# Side-chain changes in a minibinder against a cyanovirin-N domain protein

The starting design was a 75-residue minibinder that laid two helices against a cyanovirin-N domain-containing protein from leotiomyceta. All structures and effects on binding were computed, not measured.

Target: MHFQTLLPAAVLLLATTVQGAHITWKRHSTNTCNDSGGQWHQATPGQCNALSETDRAIEIYVDDRNCNFVAYANQGCTGAVQHKYHGRGCHDMRSNDWSLRMEC

Starting binder: DKINDIKQLIKLTTDTIISKIKQIIALIIQLITGTAPDPIKTIEEIINTTEHLIEVIEIYIELEEELKEEIEKQQ

This is the structural model for those sequences.
């Protein structure tokens, strides 16, 4: 006998609470987002987004106030949480950020 | 190109609006069918998502105005 009948319900509840949650964002090679930057992307909860050494800031155009864009020390959204970004605008990545995941 | 950048943002913002509408509809269906695990929380989520939807619609309107201005500026 396991908690397995409760796990499907918890997964369904989590999925419904994050349905429609998006962050529209882009990477920048400057700390002030005054470069043209990369393409605009739409992040979804749980999706890991890689960063590179040339990524100095992120710009958020459409936010989701129930969620954060969480930065991690390693690729694959592993290692120590470095920062939690939220709010529209330019976010200087002062920490050692190597991946980002939208978390609600 | 700035015009293309704004058009891309309009597309992504529209996708977000559609997704939030779908979320609200799904939550309403849960209430009607009695399948909501916590109906009070579900109602709170509908209200919160509706408020956020309004904010995103305002961003969409801003983007359409910016597009019109940028097109006029480049003529």
């Amino acid at each position: 006998m396991h908690f397995q009948t409760l796990l499907p319900a918890a997964v369904l509840l989590l999925a419904t609470t994050v349905q429609g949650a998006h962050i529209t964002w882009k990477r920048h090679s400057t700390n002030t987002c005054n470069d043209s930057g990369g393409q605009w992307h739409q992040a979804t909860p749980g999706q890991c987004n890689a960063l590179s050494e040339t990524d100095r800031a992120i710009e958020i155009y459409v936010d989701d106030r129930n969620c954060n864009f969480v930065a991690y020390a390693n690729q694959g959204c592993t290692g120590a949480v470095q920062h939690k970004y939220h709010g529209r605008g330019c976010h200087d990545m002062r920490s050692n950020d190597w991946s980002l995941r939208m978390e609600c | 190109d700035k015009i293309n950048d704004i058009k891309q943002l309009i597309k992504l913002t529209t996708d977000t609006i559609i997704s939030k509408i779908k979320q609200i509809i799904a939550l309403i269906i849960q209430l009607i069918t009695g399948t909501a695990p916590d109906p009070i929380k579900t109602i709170e989520e509908i209200i919160n998502t509706t408020e956020h939807l309004i904010e995103v619609i305002e961003i969409y309107i801003e983007l359409e105005e910016e597009l019109k201005e940028e097109i006029e500026k480049q003529q």

On the binder's first helix, Gln8, Leu9 and Leu12 packed around the target's Trp40, while Asp5 and Lys20 formed salt bridges with the target's Lys26 and Asp64. On the second, Ile59 and Leu63 rested against the target's Tyr61, and Glu51 and Glu55 paired with its Arg65. Each round changed the binder and compared the result with the reference, the best design up to that point.

## Round 1: methionine in place of Glu55

Glu55, on the second helix, formed a salt bridge with the target's Arg65. With methionine there, predicted affinity declined from the reference. Met55 found no steady partner, and the binder's Thr16 and Gln23 also lost contacts. An uncharged side chain presumably could not replace the pairing with arginine.

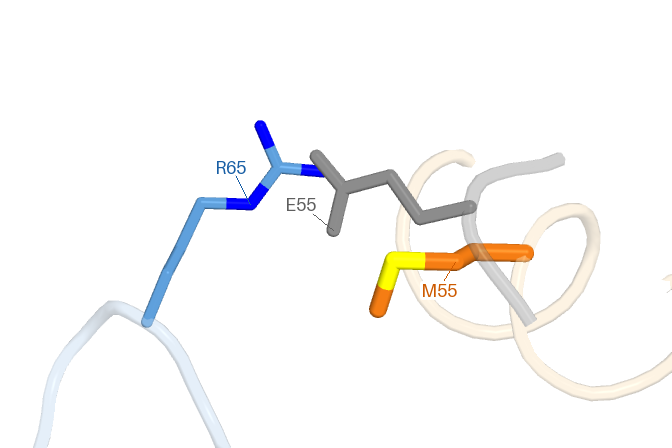
Methionine in place of Glu55 beside the target's Arg65, with the old side chain gray, the new one orange and target residues blue. Here and below, any dashes link polar atoms that lie close in one sampled model; the text follows the consensus of the predictions, so the two can differ.

## Round 2: isoleucine in place of Leu9, glutamine in place of Glu62

Leu9 packed against the target's Trp40 and Tyr61, whereas Glu62 only grazed its Arg88. The binder ended up binding far worse in the model, with no reliable placement on the target. Isoleucine branches nearer the backbone and may have fitted the aromatic pair poorly, but the two changes could not be separated.

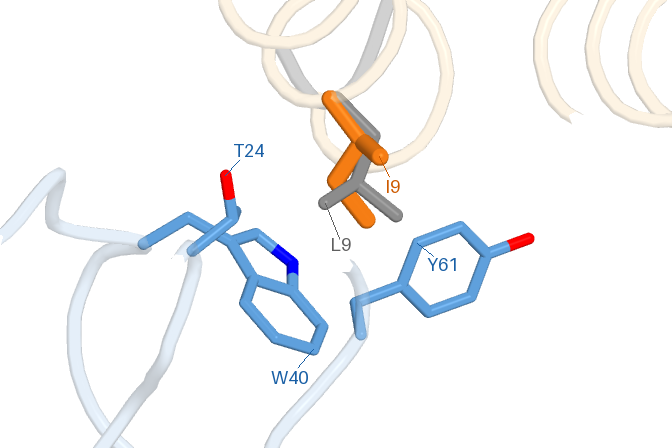
Isoleucine in place of Leu9, overlaid on the earlier pose, with the target's Thr24, Trp40 and Tyr61.

## Round 3: serine in place of Gln23

Gln23, on the first helix, lay against the target's Gln19 and hydrogen-bonded to its backbone. Once serine was introduced, predicted binding was neither tighter nor weaker, and the reference stood. Ser23 bonded to the backbone of the target's Gly20, so one polar contact apparently made up for another.

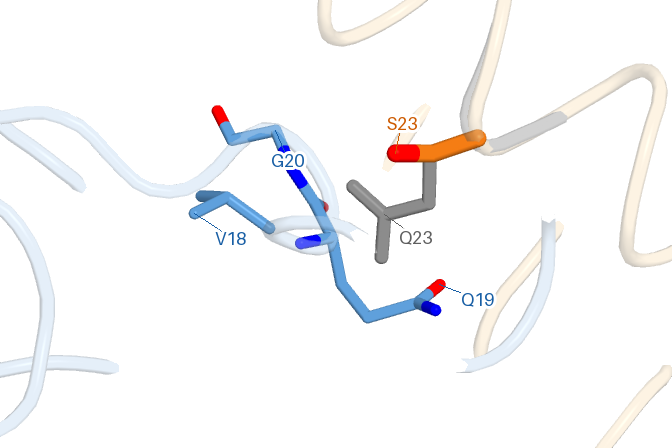
Serine in place of Gln23, the old binder overlaid on the new pose, with the target's Val18, Gln19 and Gly20.

## Round 4: asparagine in place of Asp5, glutamine in place of Leu63

Asp5 paired with the target's Lys26 and hydrogen-bonded to Trp40, while Leu63 packed on the target's Tyr61. With both replaced, the binder's predicted hold loosened greatly, and its position became uncertain. Losing a charge at one site or a nonpolar contact at the other could have been responsible.

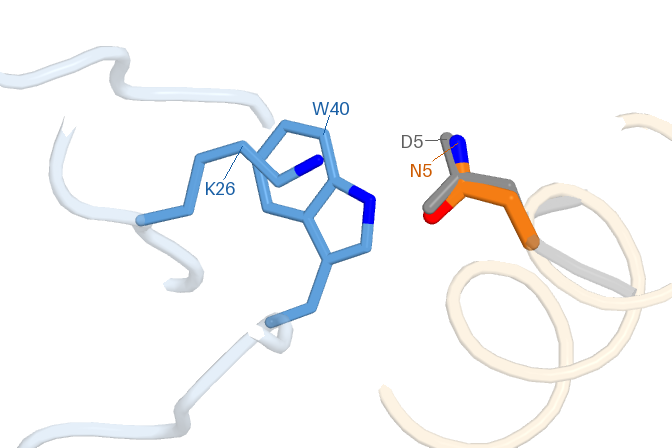
Asparagine in place of Asp5, overlaid on the earlier pose, with the target's Lys26 and Trp40.

## Round 5: lysine in place of Leu63, valine in place of Glu66

Both second-helix residues faced the target's Tyr61, Leu63 packing on it and Glu66 only brushing it. The variant was predicted to bind far less strongly and had no dependable binding geometry. A charge in place of leucine may have suited the ring badly, although valine could also have contributed.

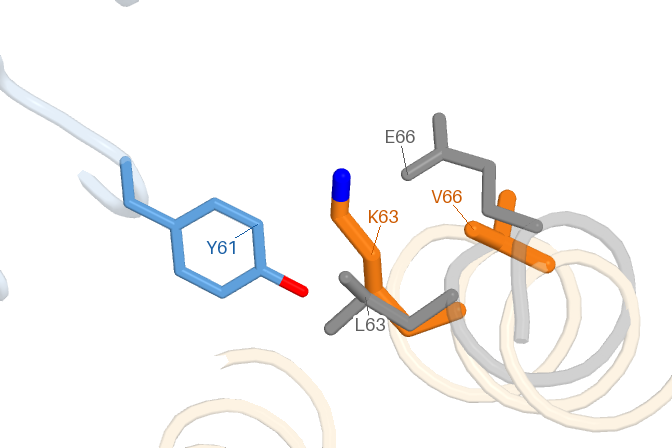
Lysine in place of Leu63 and valine in place of Glu66, with the target's Tyr61.

## Round 6: glutamate in place of Asp5, tryptophan in place of Leu9, aspartate in place of Glu45, proline in place of Glu51

Asp5 and Leu9 both contacted the target's Trp40, Glu51 paired with its Arg65, and Glu45 had no steady partner. The combination was a large predicted setback, leaving the binder without a credible pose. Tryptophan may have crowded the aromatic patch, and proline both removes a charge and tends to disrupt helices.

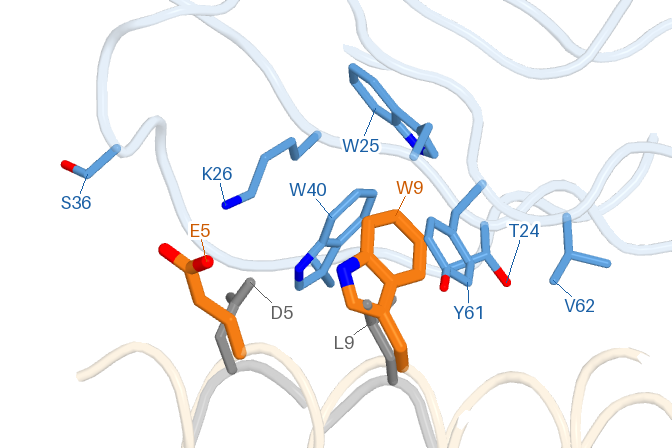
Tryptophan in place of Leu9 and glutamate in place of Asp5, overlaid on the earlier pose, with target residues including Lys26, Trp40 and Tyr61.

## Round 7: isoleucine in place of Glu45

Glu45, on the second helix, made no lasting contact with the target. Predicted affinity showed no real departure from the reference, which was retained. Ile45 grazed the target's Thr16 and Thr17. The binder's Gln23 and Leu27 gained contacts with that threonine pair's first member, Thr16, while its Gln8 and Lys20 lost hydrogen bonds, perhaps cancelling the gain.

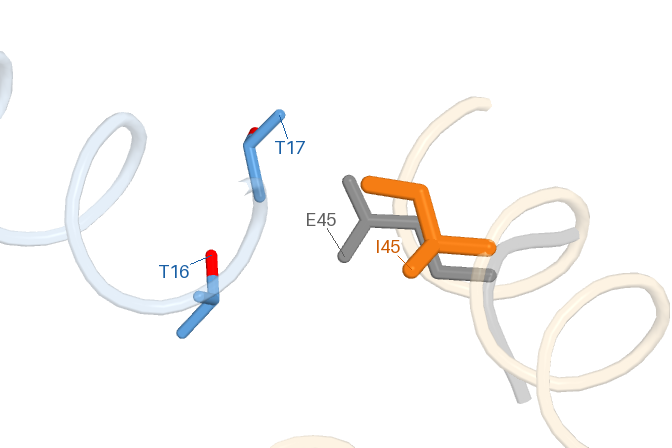
Isoleucine in place of Glu45, with the target's Thr16 and Thr17.

## Round 8: phenylalanine in place of His52

His52, on the second helix, packed against the target's Asp64. With phenylalanine, the binder ended up binding better in the model, and this variant became the reference. Phe52 lay along the target's Val62, Asp63 and Asp64, suggesting that a larger, less polar ring covered this stretch more fully. First-helix contacts around the target's His22 also shifted.

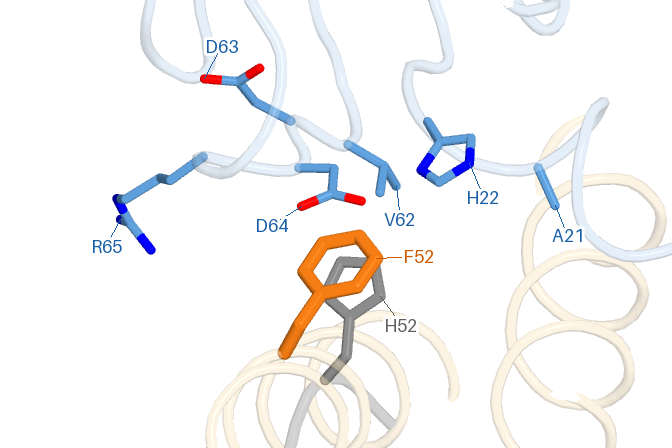
Phenylalanine in place of His52, with the target's Ala21, His22 and Val62 through Arg65.

## Round 9: arginine in place of Glu62, isoleucine in place of Leu63

In the new reference, Glu62 formed a salt bridge with the target's Arg88, and Leu63 still packed on its Tyr61. Once both changes were introduced, predicted binding became far weaker. Ile63 kept the tyrosine contact, but Arg62 had no steady partner. Reversing the charge near Arg88 was a plausible cause, though it was not tested alone.

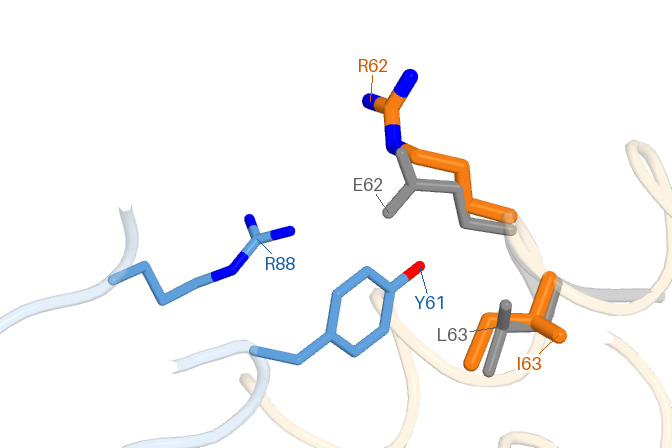
Isoleucine in place of Leu63 and arginine in place of Glu62, with the target's Tyr61 and Arg88.

## Round 10: glutamine in place of Leu12, isoleucine in place of Thr16, glutamate in place of Lys20, tyrosine in place of Glu66

Leu12 packed among the target's Thr24, Trp40 and Gln42, and the binder's Thr16 hydrogen-bonded to that glutamine. Lys20 bonded to the target's His22 and Asp64, while Glu66 skimmed its Tyr61. With all four replaced, the modelled hold loosened sharply and no convincing pose emerged. Reduced nonpolar packing, a missing hydroxyl and repulsion from Asp64 were all possible causes.

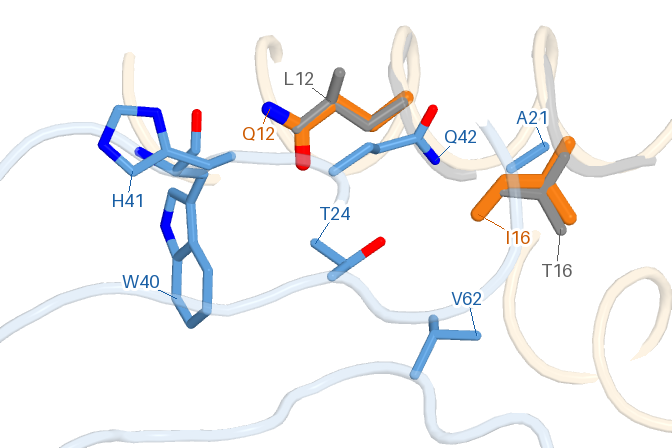
Glutamine in place of Leu12 and isoleucine in place of Thr16, overlaid on the earlier pose, with target residues including Thr24, Trp40 and Gln42.

## Round 11: serine in place of Thr33, lysine in place of Glu66

Thr33, on the first helix, had no steady target contact, and Glu66 lay at the fringe of the target's Tyr61. The variant was predicted to bind more strongly, and both changes were carried forward. Ser33 remained unengaged, whereas Lys66 hydrogen-bonded to Tyr61. That bond may have helped despite the like charge of the target's Arg88 nearby, but neither change was isolated.

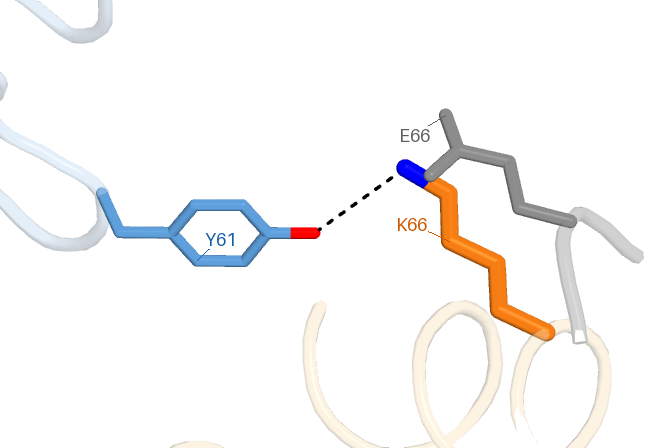
Lysine in place of Glu66, with the target's Tyr61.

## Round 12: asparagine in place of Asp15

Asp15, on the first helix, made only glancing contact with the target's Gln42. Asparagine was a predicted improvement and entered the reference. Its contact was just as marginal, and the binder's Lys22 lost its packing on the target's Leu14, so the contacts did not explain the gain.

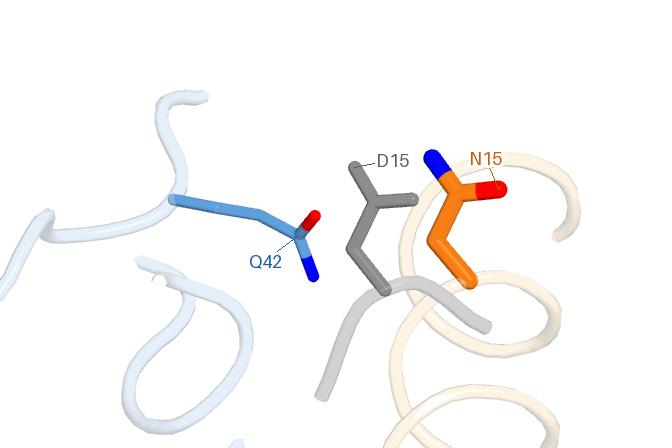
Asparagine in place of Asp15, with the target's Gln42.

## Round 13: tyrosine in place of Glu62

Glu62 was still paired with the target's Arg88. With tyrosine, predicted affinity fell below that of the reference. Tyr62 only brushed the target's Tyr61, and new packing of the binder's Ser19 on the target's Val18 apparently did not offset the lost salt bridge.

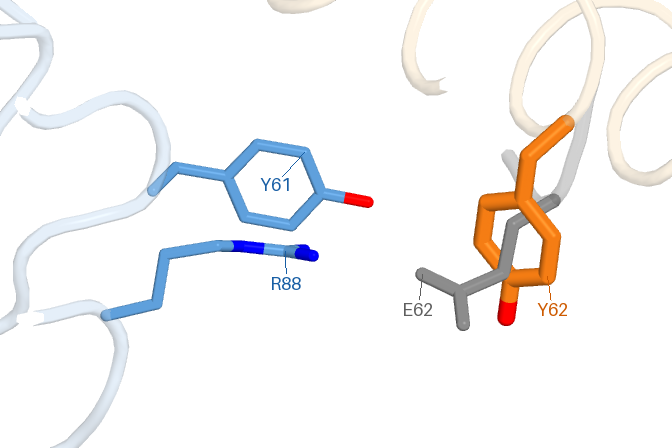
Tyrosine in place of Glu62, with the target's Tyr61 and Arg88.

## Round 14: tryptophan in place of Leu9, isoleucine in place of Thr16

Leu9 sat against the target's Trp40 and Tyr61, and the binder's Thr16 hydrogen-bonded to the target's Gln42 and Ala21 backbone. The binder ended up with far worse predicted binding and could not be placed reliably. Tryptophan may have been too bulky, and isoleucine has no hydroxyl for hydrogen bonding. Either might have sufficed.

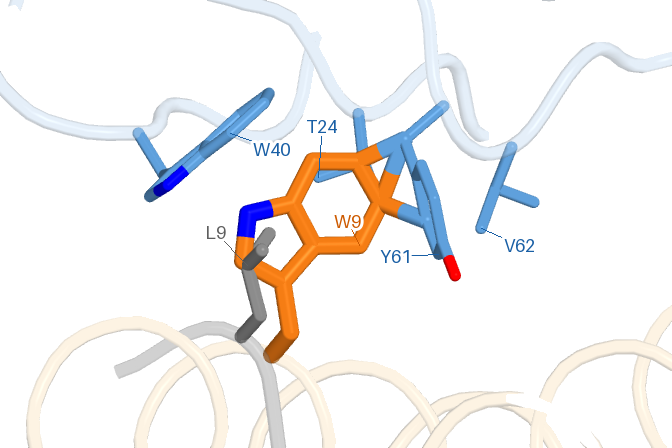
Tryptophan in place of Leu9, with the target's Thr24, Trp40, Tyr61 and Val62.

## Round 15: aspartate in place of Leu12, glutamine in place of Lys20, leucine in place of Ile29, phenylalanine in place of Glu55

Leu12 and Ile29 packed on the target's Trp40 and Val11, respectively, while Lys20 and Glu55 paired with its Asp64 and Arg65. Once these changes were introduced, the binder became far weaker in the model, with no trustworthy pose. Placing a charge in a packed site while removing both salt bridges probably cost too much.

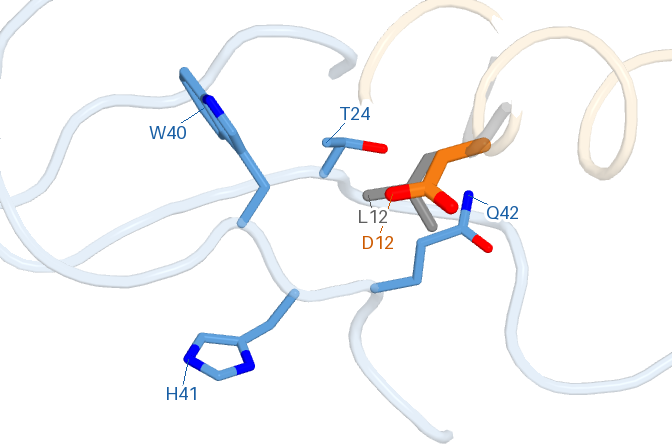
Aspartate in place of Leu12, overlaid on the earlier pose, with the target's Thr24, Trp40, His41 and Gln42.

## Round 16: isoleucine in place of Gln8, lysine in place of Glu51, isoleucine in place of Glu55, glutamine in place of Glu62

Gln8 packed on the target's Trp40 and bonded to its backbone. Glu55 and Glu62 paired with the target's Arg65 and Arg88, while Glu51 now lacked a steady partner. With these changes present, the predicted hold loosened drastically and the pose was unresolved. Stripping acidic groups from a helix facing arginines was a likely contributor.

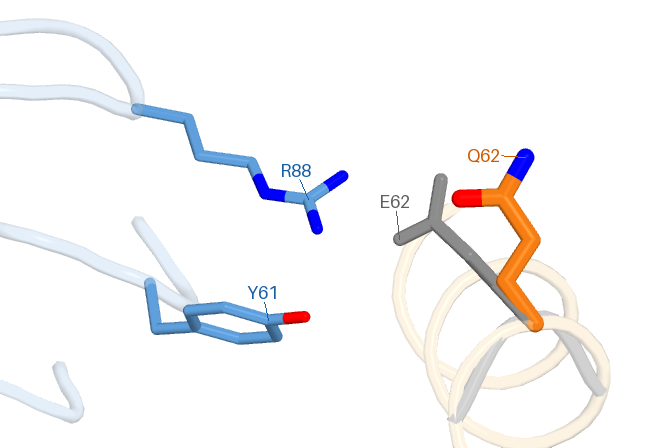
Glutamine in place of Glu62, overlaid on the earlier pose, with the target's Tyr61 and Arg88.

## Round 17: tryptophan in place of Ser19, serine in place of Ala26, aspartate in place of Asn48, methionine in place of Phe52

Ser19, Ala26 and Asn48 only grazed the target's Val18, Ala15 and Asn66, respectively, whereas Phe52 packed along its Val62 to Asp64. The variant was predicted to bind more strongly and became the reference.

Trp19 spread across the target's loop from Val18 to His22 and hydrogen-bonded to the histidine. Asp48 paired with the target's Arg65 and bonded to Asn66, Met52 packed on the target's Asp64 and Arg65, and Ser26 had no steady partner. The binder's Glu51 regained its salt bridge, while Glu62 lost its own. Broader loop coverage and added charge pairing may both have helped, though no change could be credited alone.

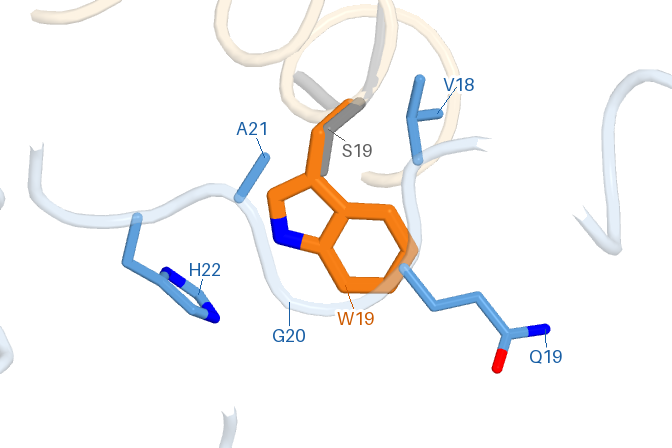
Tryptophan in place of Ser19, the old binder overlaid on the new pose, with the target's Val18 through His22.

## The final design

The round 17 variant was the best overall, with a confidently modelled interface and far better predicted binding than the start. It carried Asn15, Trp19, Ser26, Ser33, Asp48, Met52 and Lys66.

Final binder: DKINDIKQLIKLTTNTIIWKIKQIISLIIQLISGTAPDPIKTIEEIIDTTEMLIEVIEIYIELEEKLKEEIEKQQ

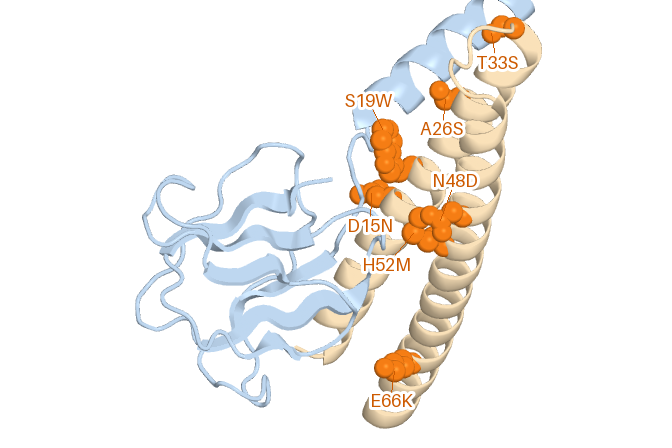
The final complex, with the target pale blue, the binder pale orange and side chains that differ from the start as orange spheres.

## What the target wants from a binder

The predictions favored leucines at binder positions 9, 12 and 63, against the target's Trp40 and Tyr61. Every variant replacing one fared far worse, although always with other changes present. The final design supported this patch with Gln8 and Ile59, and kept its Thr16 hydrogen-bonded to the target's Gln42.

Around that core, the models favored complementary charges: acids at binder positions 48, 51 and 55 facing the target's Arg65, and lysine at 20 facing its Asp64. They also favored a large nonpolar side chain at 52 and, as part of a combination, tryptophan at 19 across the target's loop. Binder positions 23 and 45 tolerated the substitutions tried.

The changes to avoid, on these predictions, were added bulk or altered branching at position 9, polar residues at 12 or 63, isoleucine at 16, and loss of the acid at 55 or 62, even though Glu62's salt bridge did not persist in the final model.